Interviewer: The target is the recombinase zinc beta ribbon domain-containing protein from Leptospira.

Target sequence: MLGTTYTLHLFFASIKRRRVKMEKTNETITVRIPRIAEHNGFSEFLADYTISNKCPKCGAKRAVKRWQDYSYDGSKKLLCDRWDNECGHYDNYESIRNEVKKDDFDKLTRMVDEARFKLSSELGREPSLQEITERLEAEGLIPPINEGVHV

Starting minibinder sequence: NNNNRNAILIIQKLPEAVEVKKKILRAEKALAEVIAAGDDDAEEKAARLEARLDKLDQEVIDIIDFFMKMMQ

Co-folded model of the target and the binder:
């Protein structure tokens, strides 16, 4: 089924796959930790999260020692990543998830601002939100907002 | 039906996201200026700005959670 949920998923995947020259992939690490299941709030599955290789509190090298261990939250033990940072600052699972959410938010707002800038140059005035949204739809960056209930 | 309603909600949420980003950038700039100035009340001013940024960070999380729920 390829409804609105699938289109939104492609939207966020498109953001993540879009080449961003200002971000360096060699400065990230990927960690596998429990995913919060939206149904009941308990973590039942693992997910991969790509985060900075530097501690967000102090900038020191992150995950200088890595191993696997059983999860510390949820009702189900999952074998997931654990790590020590050079600085000794601690990364809990929720802070990792929030870091990725903040990165997704930054990508979303950058995409909107880029569309606004391009439209402003073309129109010679500040575009309306509707005009920005239509541009994003036309470029395939957000799902179609038309009246069709069938994808 | 639900697909049209979801699309409308997403469009309404984009202005909120843009506004929150502007507020964050403004608060970050103000915090940098407070730290650089080093006035007698800098610690108090910085604490208020950091609390505002924490609230704005929660708004960011809520916005992204909204989009993620639309994807199920």
């Amino acid at each position: 089924m390829l409804g609105t949920t699938y289109t939104l998923h492609l939207f966020f995947a498109s953001i993540k796959r879009r080449r961003v020259k200002m971000e360096k992939t060699n400065e990230t690490i990927t960690v596998r930790i429990p995913r919060i299941a939206e149904h009941n709030g308990f973590s039942e599955f693992l997910a991969d999260y790509t985060i900075s290789n530097k501690c967000p509190k102090c900038g020191a090298k992150r995950a200088v020692k890595r191993w696997q261990d059983y999860s510390y939250d949820g009702s189900k033990k999952l074998l997931c990543d654990r790590w020590d940072n050079e600085c000794g600052h601690y990364d809990n699972y929720e802070s990792i998830r929030n870091e990725v959410k903040k990165d997704d938010f930054d990508k979303l707002t950058r995409m909107v601002d880029e569309a606004r800038f391009k439209l402003s140059s073309e129109l010679g005035r500040e575009p309306s939100l509707q005009e920005i949204t239509e541009r994003l739809e036309a470029e395939g960056l957000i799902p179609p907002i038309n009246e069709g209930v069938h994808v | 039906n639900n697909n049209n309603r979801n699309a409308i909600l997403i469009i309404q949420k984009l202005p909120e996201a843009v506004e929150v980003k502007k507020k964050i950038l403004r608060a970050e700039k103000a915090l940098a200026e407070v730290i650089a100035a080093g006035d007698d009340d800098a610690e108090e001013k910085a604490a208020r700005l950091e609390a505002r940024l924490d609230k704005l960070d929660q708004e960011v999380i809520d916005i992204i959670d909204f989009f993620m729920k639309m994807m199920q």

Designer: All structures and binding effects here are computed, with designs judged by a model's rating of the interface rather than by measurement.

Interviewer: What does Q72Y do at the binder's C-terminus?

Designer: Predicted affinity is far lower than for the starting sequence, which remains our baseline. Gln72 has no stable contact with the target, yet with tyrosine there the model cannot place the binder reliably. The contacts don't explain the loss.

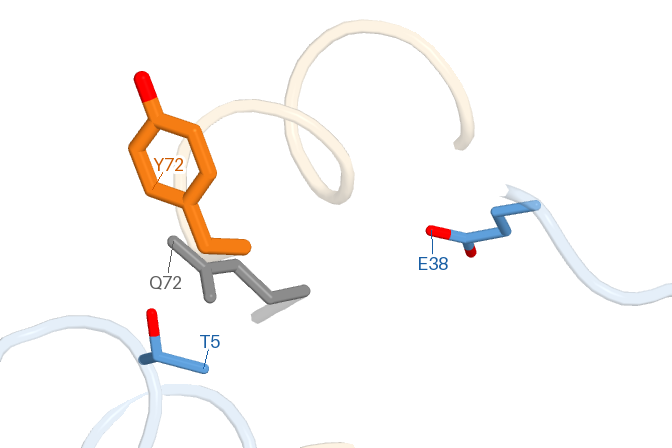
Q72Y overlaid on the earlier pose near target Thr5 and Glu38, with the old side chain gray, the new one orange and target residues blue. In every panel, a dashed line is a polar contact in that particular model; the text follows the consensus of the predictions, so the two can differ.

Interviewer: And D57Y, in the binder's second helix?

Designer: It is far inferior by the score. Asp57 lies against target Lys102 and forms a salt bridge with it, whereas the tyrosine design has no dependable binding mode. Removing the negative charge opposite that lysine is a likely cause, though the ring's bulk may also matter.

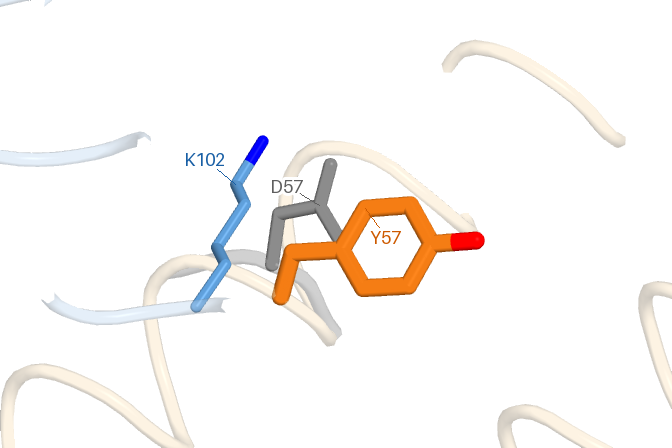
D57Y overlaid on the earlier pose beside target Lys102.

Interviewer: What about I61K, one turn along that helix?

Designer: Predicted affinity is much lower. Ile61 rests against target Asn98 and Lys101, and with lysine the arrangement of the complex becomes uncertain. A positive charge so near the target's Lys101 and Lys102 would plausibly be repelled.

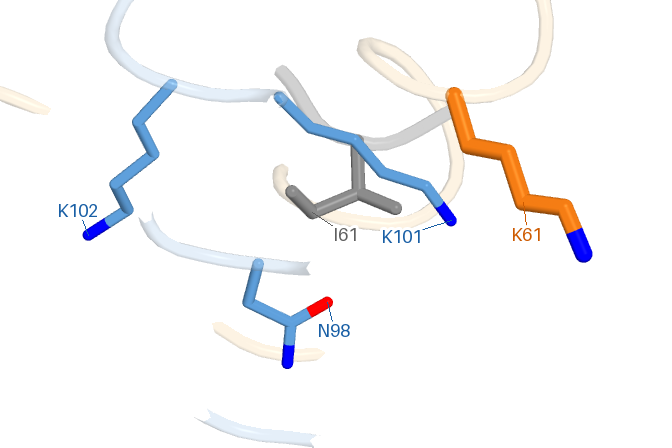
I61K with target Asn98, Lys101 and Lys102.

Interviewer: How does L14M/I64Q fare, with a substitution in each helix?

Designer: By the score it is far inferior, and no reliable complex emerges. In the baseline, Leu14 touches target Leu108, while Ile64 meets target Lys101, Asp104 and Phe105. Methionine is more flexible and glutamine more polar, so either could disturb this packing, but their effects can't be separated.

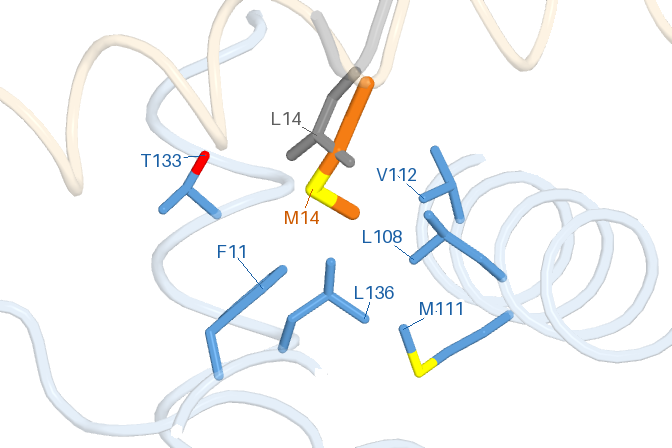
L14M among target Leu108, Met111, Val112 and Leu136.

Interviewer: Suppose the pair is L14I/I63H.

Designer: That also gives far lower predicted affinity, with the binder's position unresolved. Isoleucine moves the branch point of the side chain facing target Leu108, and histidine puts a polar ring where Ile63 meets target Phe105. Either may fit this hydrophobic surface poorly.

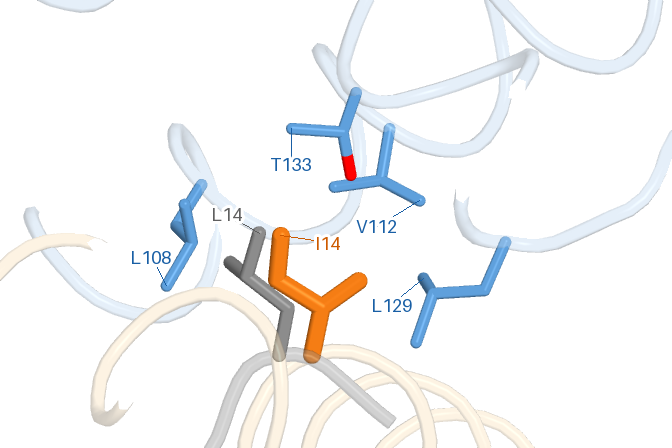
L14I with target Leu108, Val112, Leu129 and Thr133.

Interviewer: What happens with I10F, in the first helix?

Designer: Predicted affinity is essentially unchanged. Ile10 only grazes target Thr4 and Leu8, while phenylalanine settles against target Ile142 and Ile145 as the binder shifts. A ring suits those hydrophobic loop residues, but the new packing brings no net gain, so Ile10 stays.

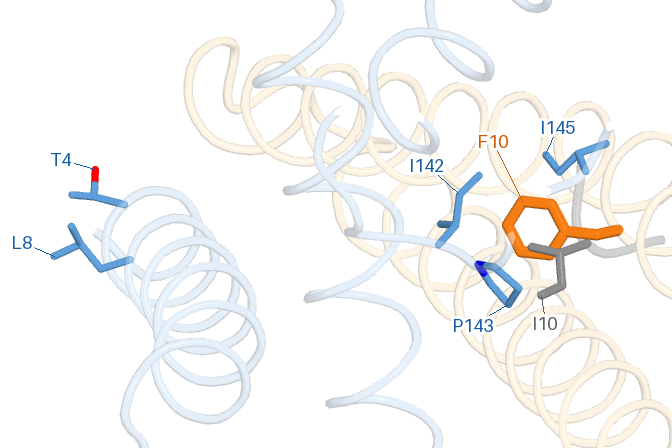
I10F with target Thr4, Leu8, Ile142, Pro143 and Ile145.

Interviewer: And F67Y, toward the end of the second helix?

Designer: This design is far inferior by the score. Phe67 sits against target Leu108, and with tyrosine the model finds no convincing fit. The only addition is a hydroxyl, which suggests that a polar group is costly in this nonpolar spot.

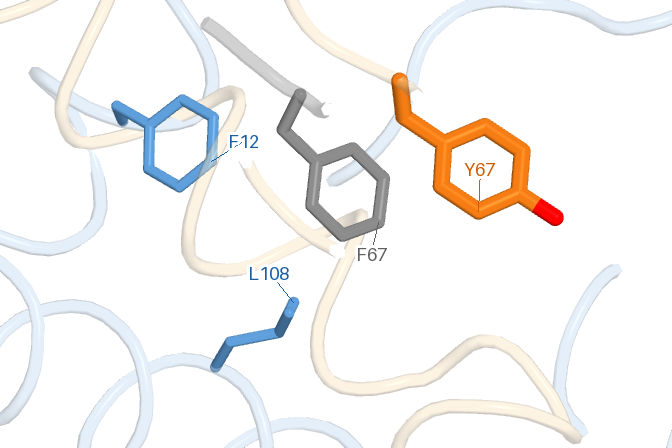
F67Y overlaid on the earlier pose near target Phe12 and Leu108.

Interviewer: What comes of changing both helices with V20Y/V60S?

Designer: Much lower predicted affinity, and no trustworthy placement. Both binder valines contact target Phe105, and Val60 also reaches target Lys102. Tyrosine may crowd the site while serine offers too little nonpolar surface, though neither is tested alone.

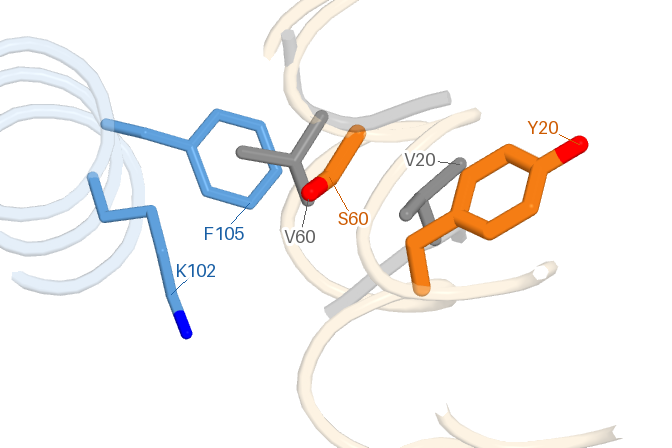
V20Y and V60S with target Lys102 and Phe105.

Interviewer: How about M68R, in the second helix?

Designer: It is superior by the score and becomes the baseline. Met68 has no lasting target contact, but arginine forms a salt bridge with target Asp104 and lies along target Lys101. The bridge seems to outweigh having that lysine's positive charge nearby. The binder also shifts: among other changes, its Leu31 meets target Arg17 and its Ala17 leaves target Phe105.

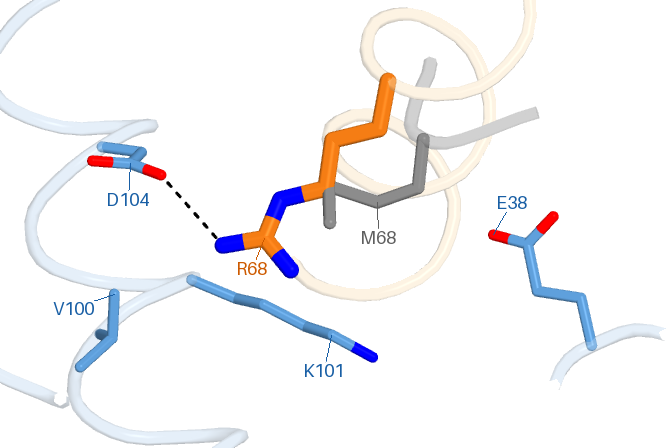
M68R with target Glu38, Val100, Lys101 and Asp104.

Interviewer: With Arg68 in place, what does E50Q/L53R do earlier in that helix?

Designer: Predicted affinity is far lower. Leu53 leans on target Arg17, and Glu50 brushes target Ala13, Lys16 and Arg17. The binder moves, and neither replacement keeps a consistent contact. Removing an acid and adding a base beside a positive patch is plausibly unfavorable, as is losing the leucine's packing.

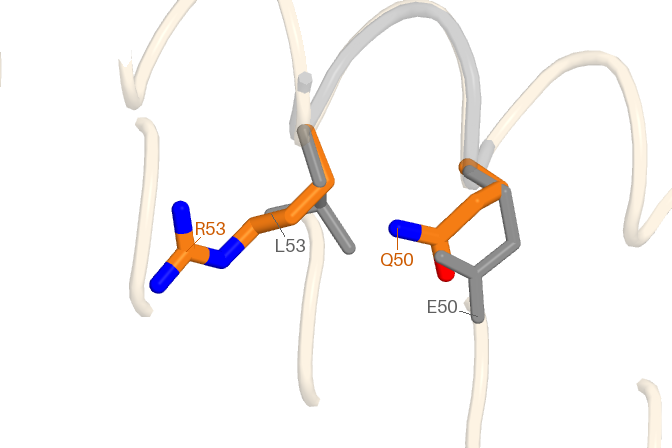
E50Q and L53R, with the old binder overlaid on the new pose and no target residue close enough to draw.

Interviewer: What about A7Y/L14H, both in the first helix?

Designer: The pair is far inferior by the score, and its docking is uncertain. Ala7 contacts target Ile145, where tyrosine would need much more room. Histidine brings polarity to the place where Leu14 meets target Leu108. Either could be responsible.

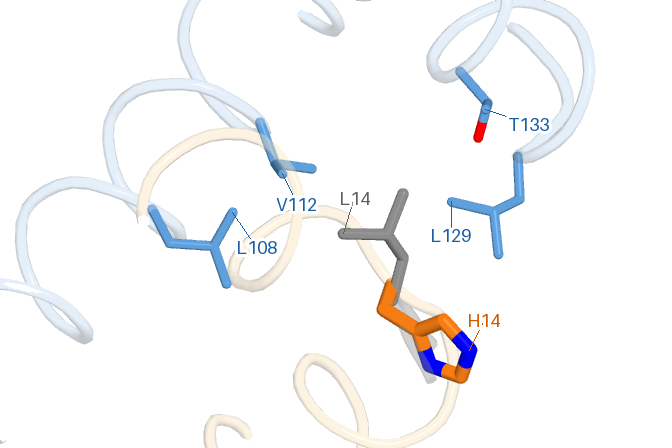
L14H overlaid on the earlier pose near target Leu108, Val112, Leu129 and Thr133.

Interviewer: And E43L/F67Y, at opposite ends of the second helix?

Designer: Predicted affinity is much lower, with no well-defined complex. In the baseline, Glu43 touches target Tyr6 and Phe67 touches target Leu108. F67Y was already damaging alone, so it may be enough to explain this, leaving the effect of E43L unknown.

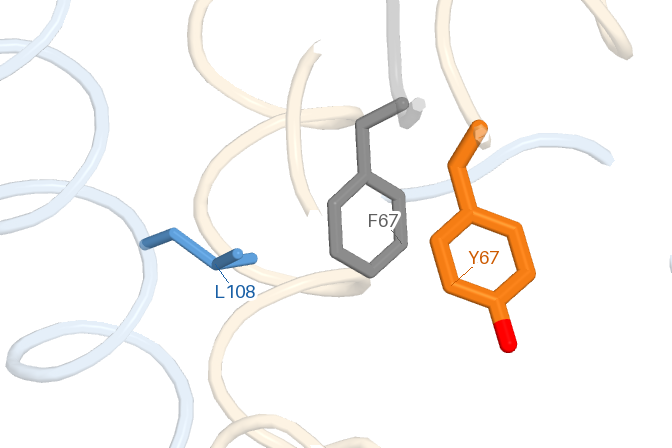
F67Y overlaid on the earlier pose beside target Leu108.

Interviewer: How does N3K/I11H do in the first helix?

Designer: Predicted affinity is higher, so both substitutions join M68R in the baseline. Ile11 contacts target Thr133 and Ile145. Histidine keeps those, adds target Glu137 and Ile142, and hydrogen-bonds to the backbone of target Pro143, which isoleucine's side chain cannot do. As the pose adjusts, binder Ile8 reaches target Ile145 and binder Leu14 reaches target Ile142, while binder Leu31 leaves target Arg17. Lys3 only skims target Thr5, where Asn3 had no regular partner. His11 therefore looks the likelier contributor, but no design isolates it.

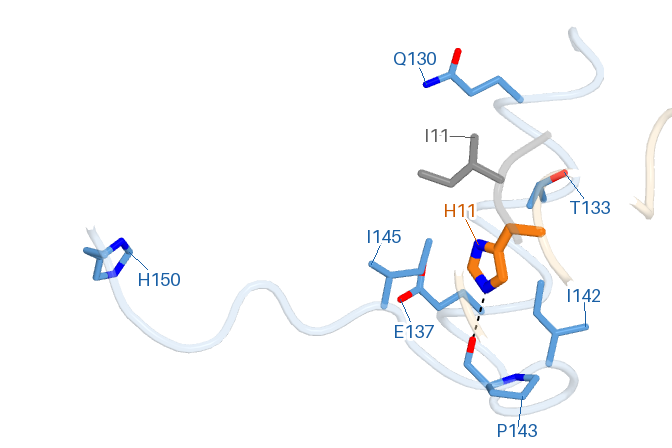
I11H with target Thr133, Glu137, Ile142, Pro143 and Ile145.

Interviewer: From there, what does A17I/I61L give?

Designer: A design that is inferior by the score. In the first helix, Ile17 turns alanine's faint contact with target Phe105 into firmer packing. In the second, Leu61 keeps target Asn98 and Lys101 and adds Lys102. However, binder His11, Leu14 and Val18 lose touch with target Glu137, Ile142 and Val112, respectively. Those losses may outweigh the gains here and elsewhere.

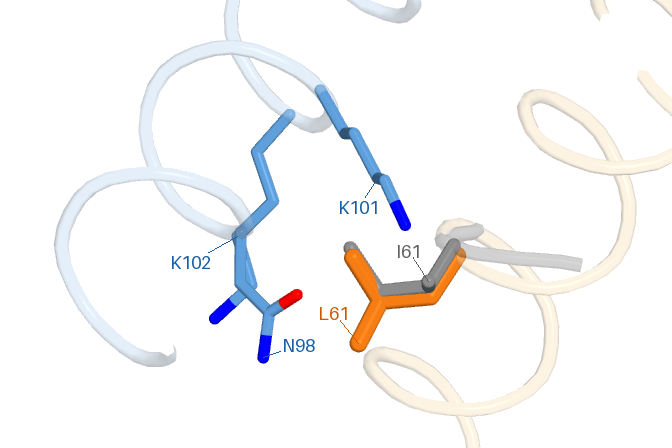
I61L with target Asn98, Lys101 and Lys102.

Interviewer: And P15E/M71Y, one in each helix?

Designer: Its predicted affinity is lower. Glu15 still meets target Leu129, as proline does, but sets a charge beside a hydrophobic residue. Tyr71 keeps methionine's contact with target Pro143 and loses target Leu8. The binder also shifts, and its Asn4 loses a hydrogen bond to the backbone of target Asn146. Any of these could contribute.

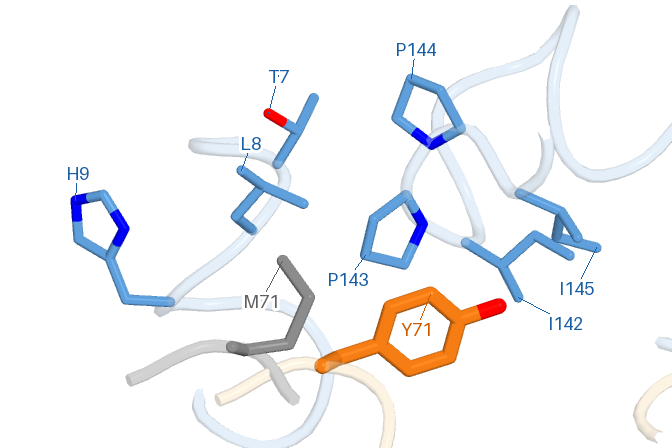
M71Y with target Leu8, His9, Ile142 and Pro143.

Interviewer: What is the effect of I8F/K21I in the first helix?

Designer: By the score it is far inferior, and the model cannot settle on a binding mode. Lys21 lies against target Phe105 and Thr109 and forms a salt bridge with target Asp106, which isoleucine cannot replace. Phenylalanine may also be too large where Ile8 meets target Ile145.

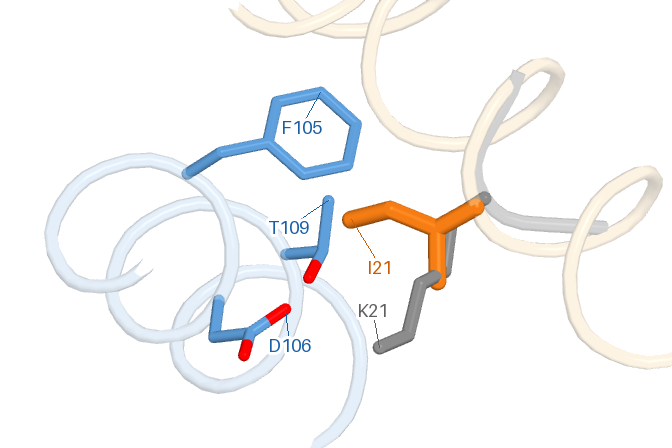
K21I overlaid on the earlier pose near target Phe105, Asp106 and Thr109.

Interviewer: What does L14W do by itself?

Designer: Predicted affinity is far lower. Leu14 fits against target Leu108 and Ile142, and with tryptophan the binder has no reliable placement. The large ring probably overfills the space. Methionine, isoleucine and histidine here also appeared in much poorer designs, though each came with another substitution.

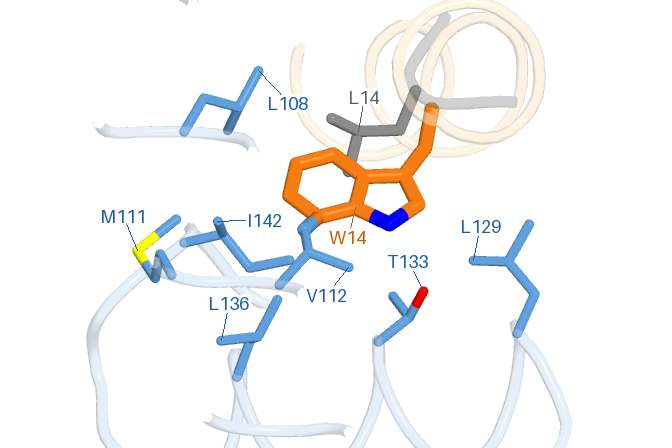
L14W among target Leu108, Val112, Leu129, Leu136 and Ile142.

Interviewer: And I64Y, in the second helix?

Designer: It is far inferior to the baseline by the score. Tyrosine keeps contact with target Lys101 and Asp104, even hydrogen-bonding to the latter, but loses isoleucine's contact with target Phe105. In the shifted pose, binder Leu14 leaves target Ile142 and binder Arg68 leaves target Lys101. The hydrogen bond apparently cannot repay the lost packing.

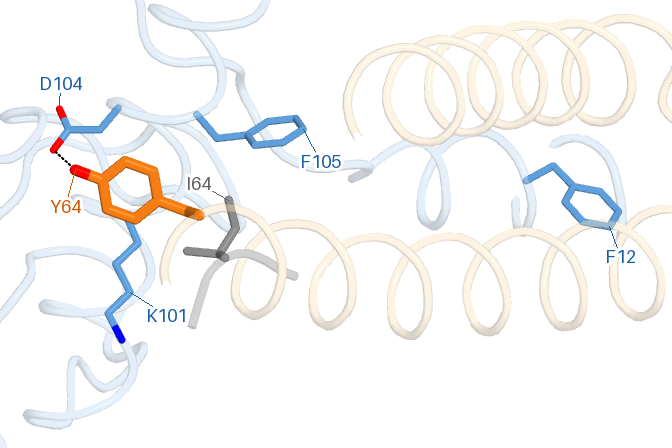
I64Y with target Phe12, Lys101, Asp104 and Phe105.

Interviewer: How does N4D/V20Y fare in the first helix?

Designer: Predicted affinity is much lower. Asn4 hydrogen-bonds to the backbone of target Asn146, and aspartate still bonds to that residue. Tyr20, though larger than valine, makes only glancing contact with target Phe105. Both designs containing V20Y fare badly, which hints at a poor fit without isolating it.

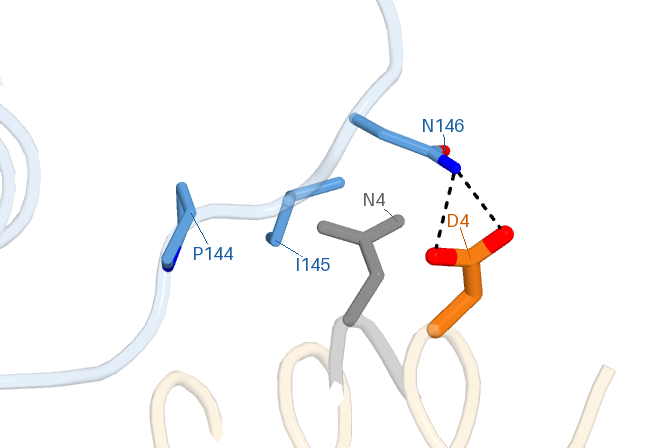
N4D with target Pro144, Ile145 and Asn146.

Interviewer: Which design is best overall?

Designer: The one carrying N3K/I11H/M68R. It is far superior to the start by the score, and its interface is predicted with confidence.

Final sequence: NNKNRNAILIHQKLPEAVEVKKKILRAEKALAEVIAAGDDDAEEKAARLEARLDKLDQEVIDIIDFFRKMMQ

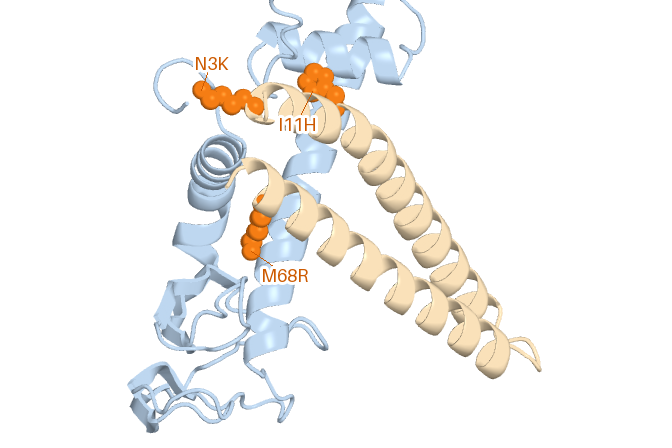
The whole final complex, with the target pale blue, the binder pale orange and the side chains of N3K/I11H/M68R as orange spheres.

Interviewer: So what does this target want from a binder?

Designer: The predictions favor a closely fitted nonpolar face over the target helix bearing Phe105 and Leu108. Binder Val20, Val60, Ile63 and Ile64 gather around the phenylalanine, while binder Leu14 and Phe67 cover the leucine.

Around that core, they favor complementary charges: binder Asp57 and Asp65 opposite target Lys102 and Lys101, and binder Lys21 and Arg68 opposite target Asp106 and Asp104. Along the target loop from Ile142 to Asn146, the best design combines packing from its Ile8 and His11 with hydrogen bonds from its Asn4 and His11 to the target backbone.

The clearest things to avoid are large rings at binder positions 14 and 64, a hydroxyl on the ring at 67, a positive charge at 61, and trading the acid at 57 for tyrosine. Tyrosine at 72 is also disfavored, for no evident reason. Extra contacts alone do not ensure higher predicted affinity, and they seem most useful when the core packing and salt bridges stay intact.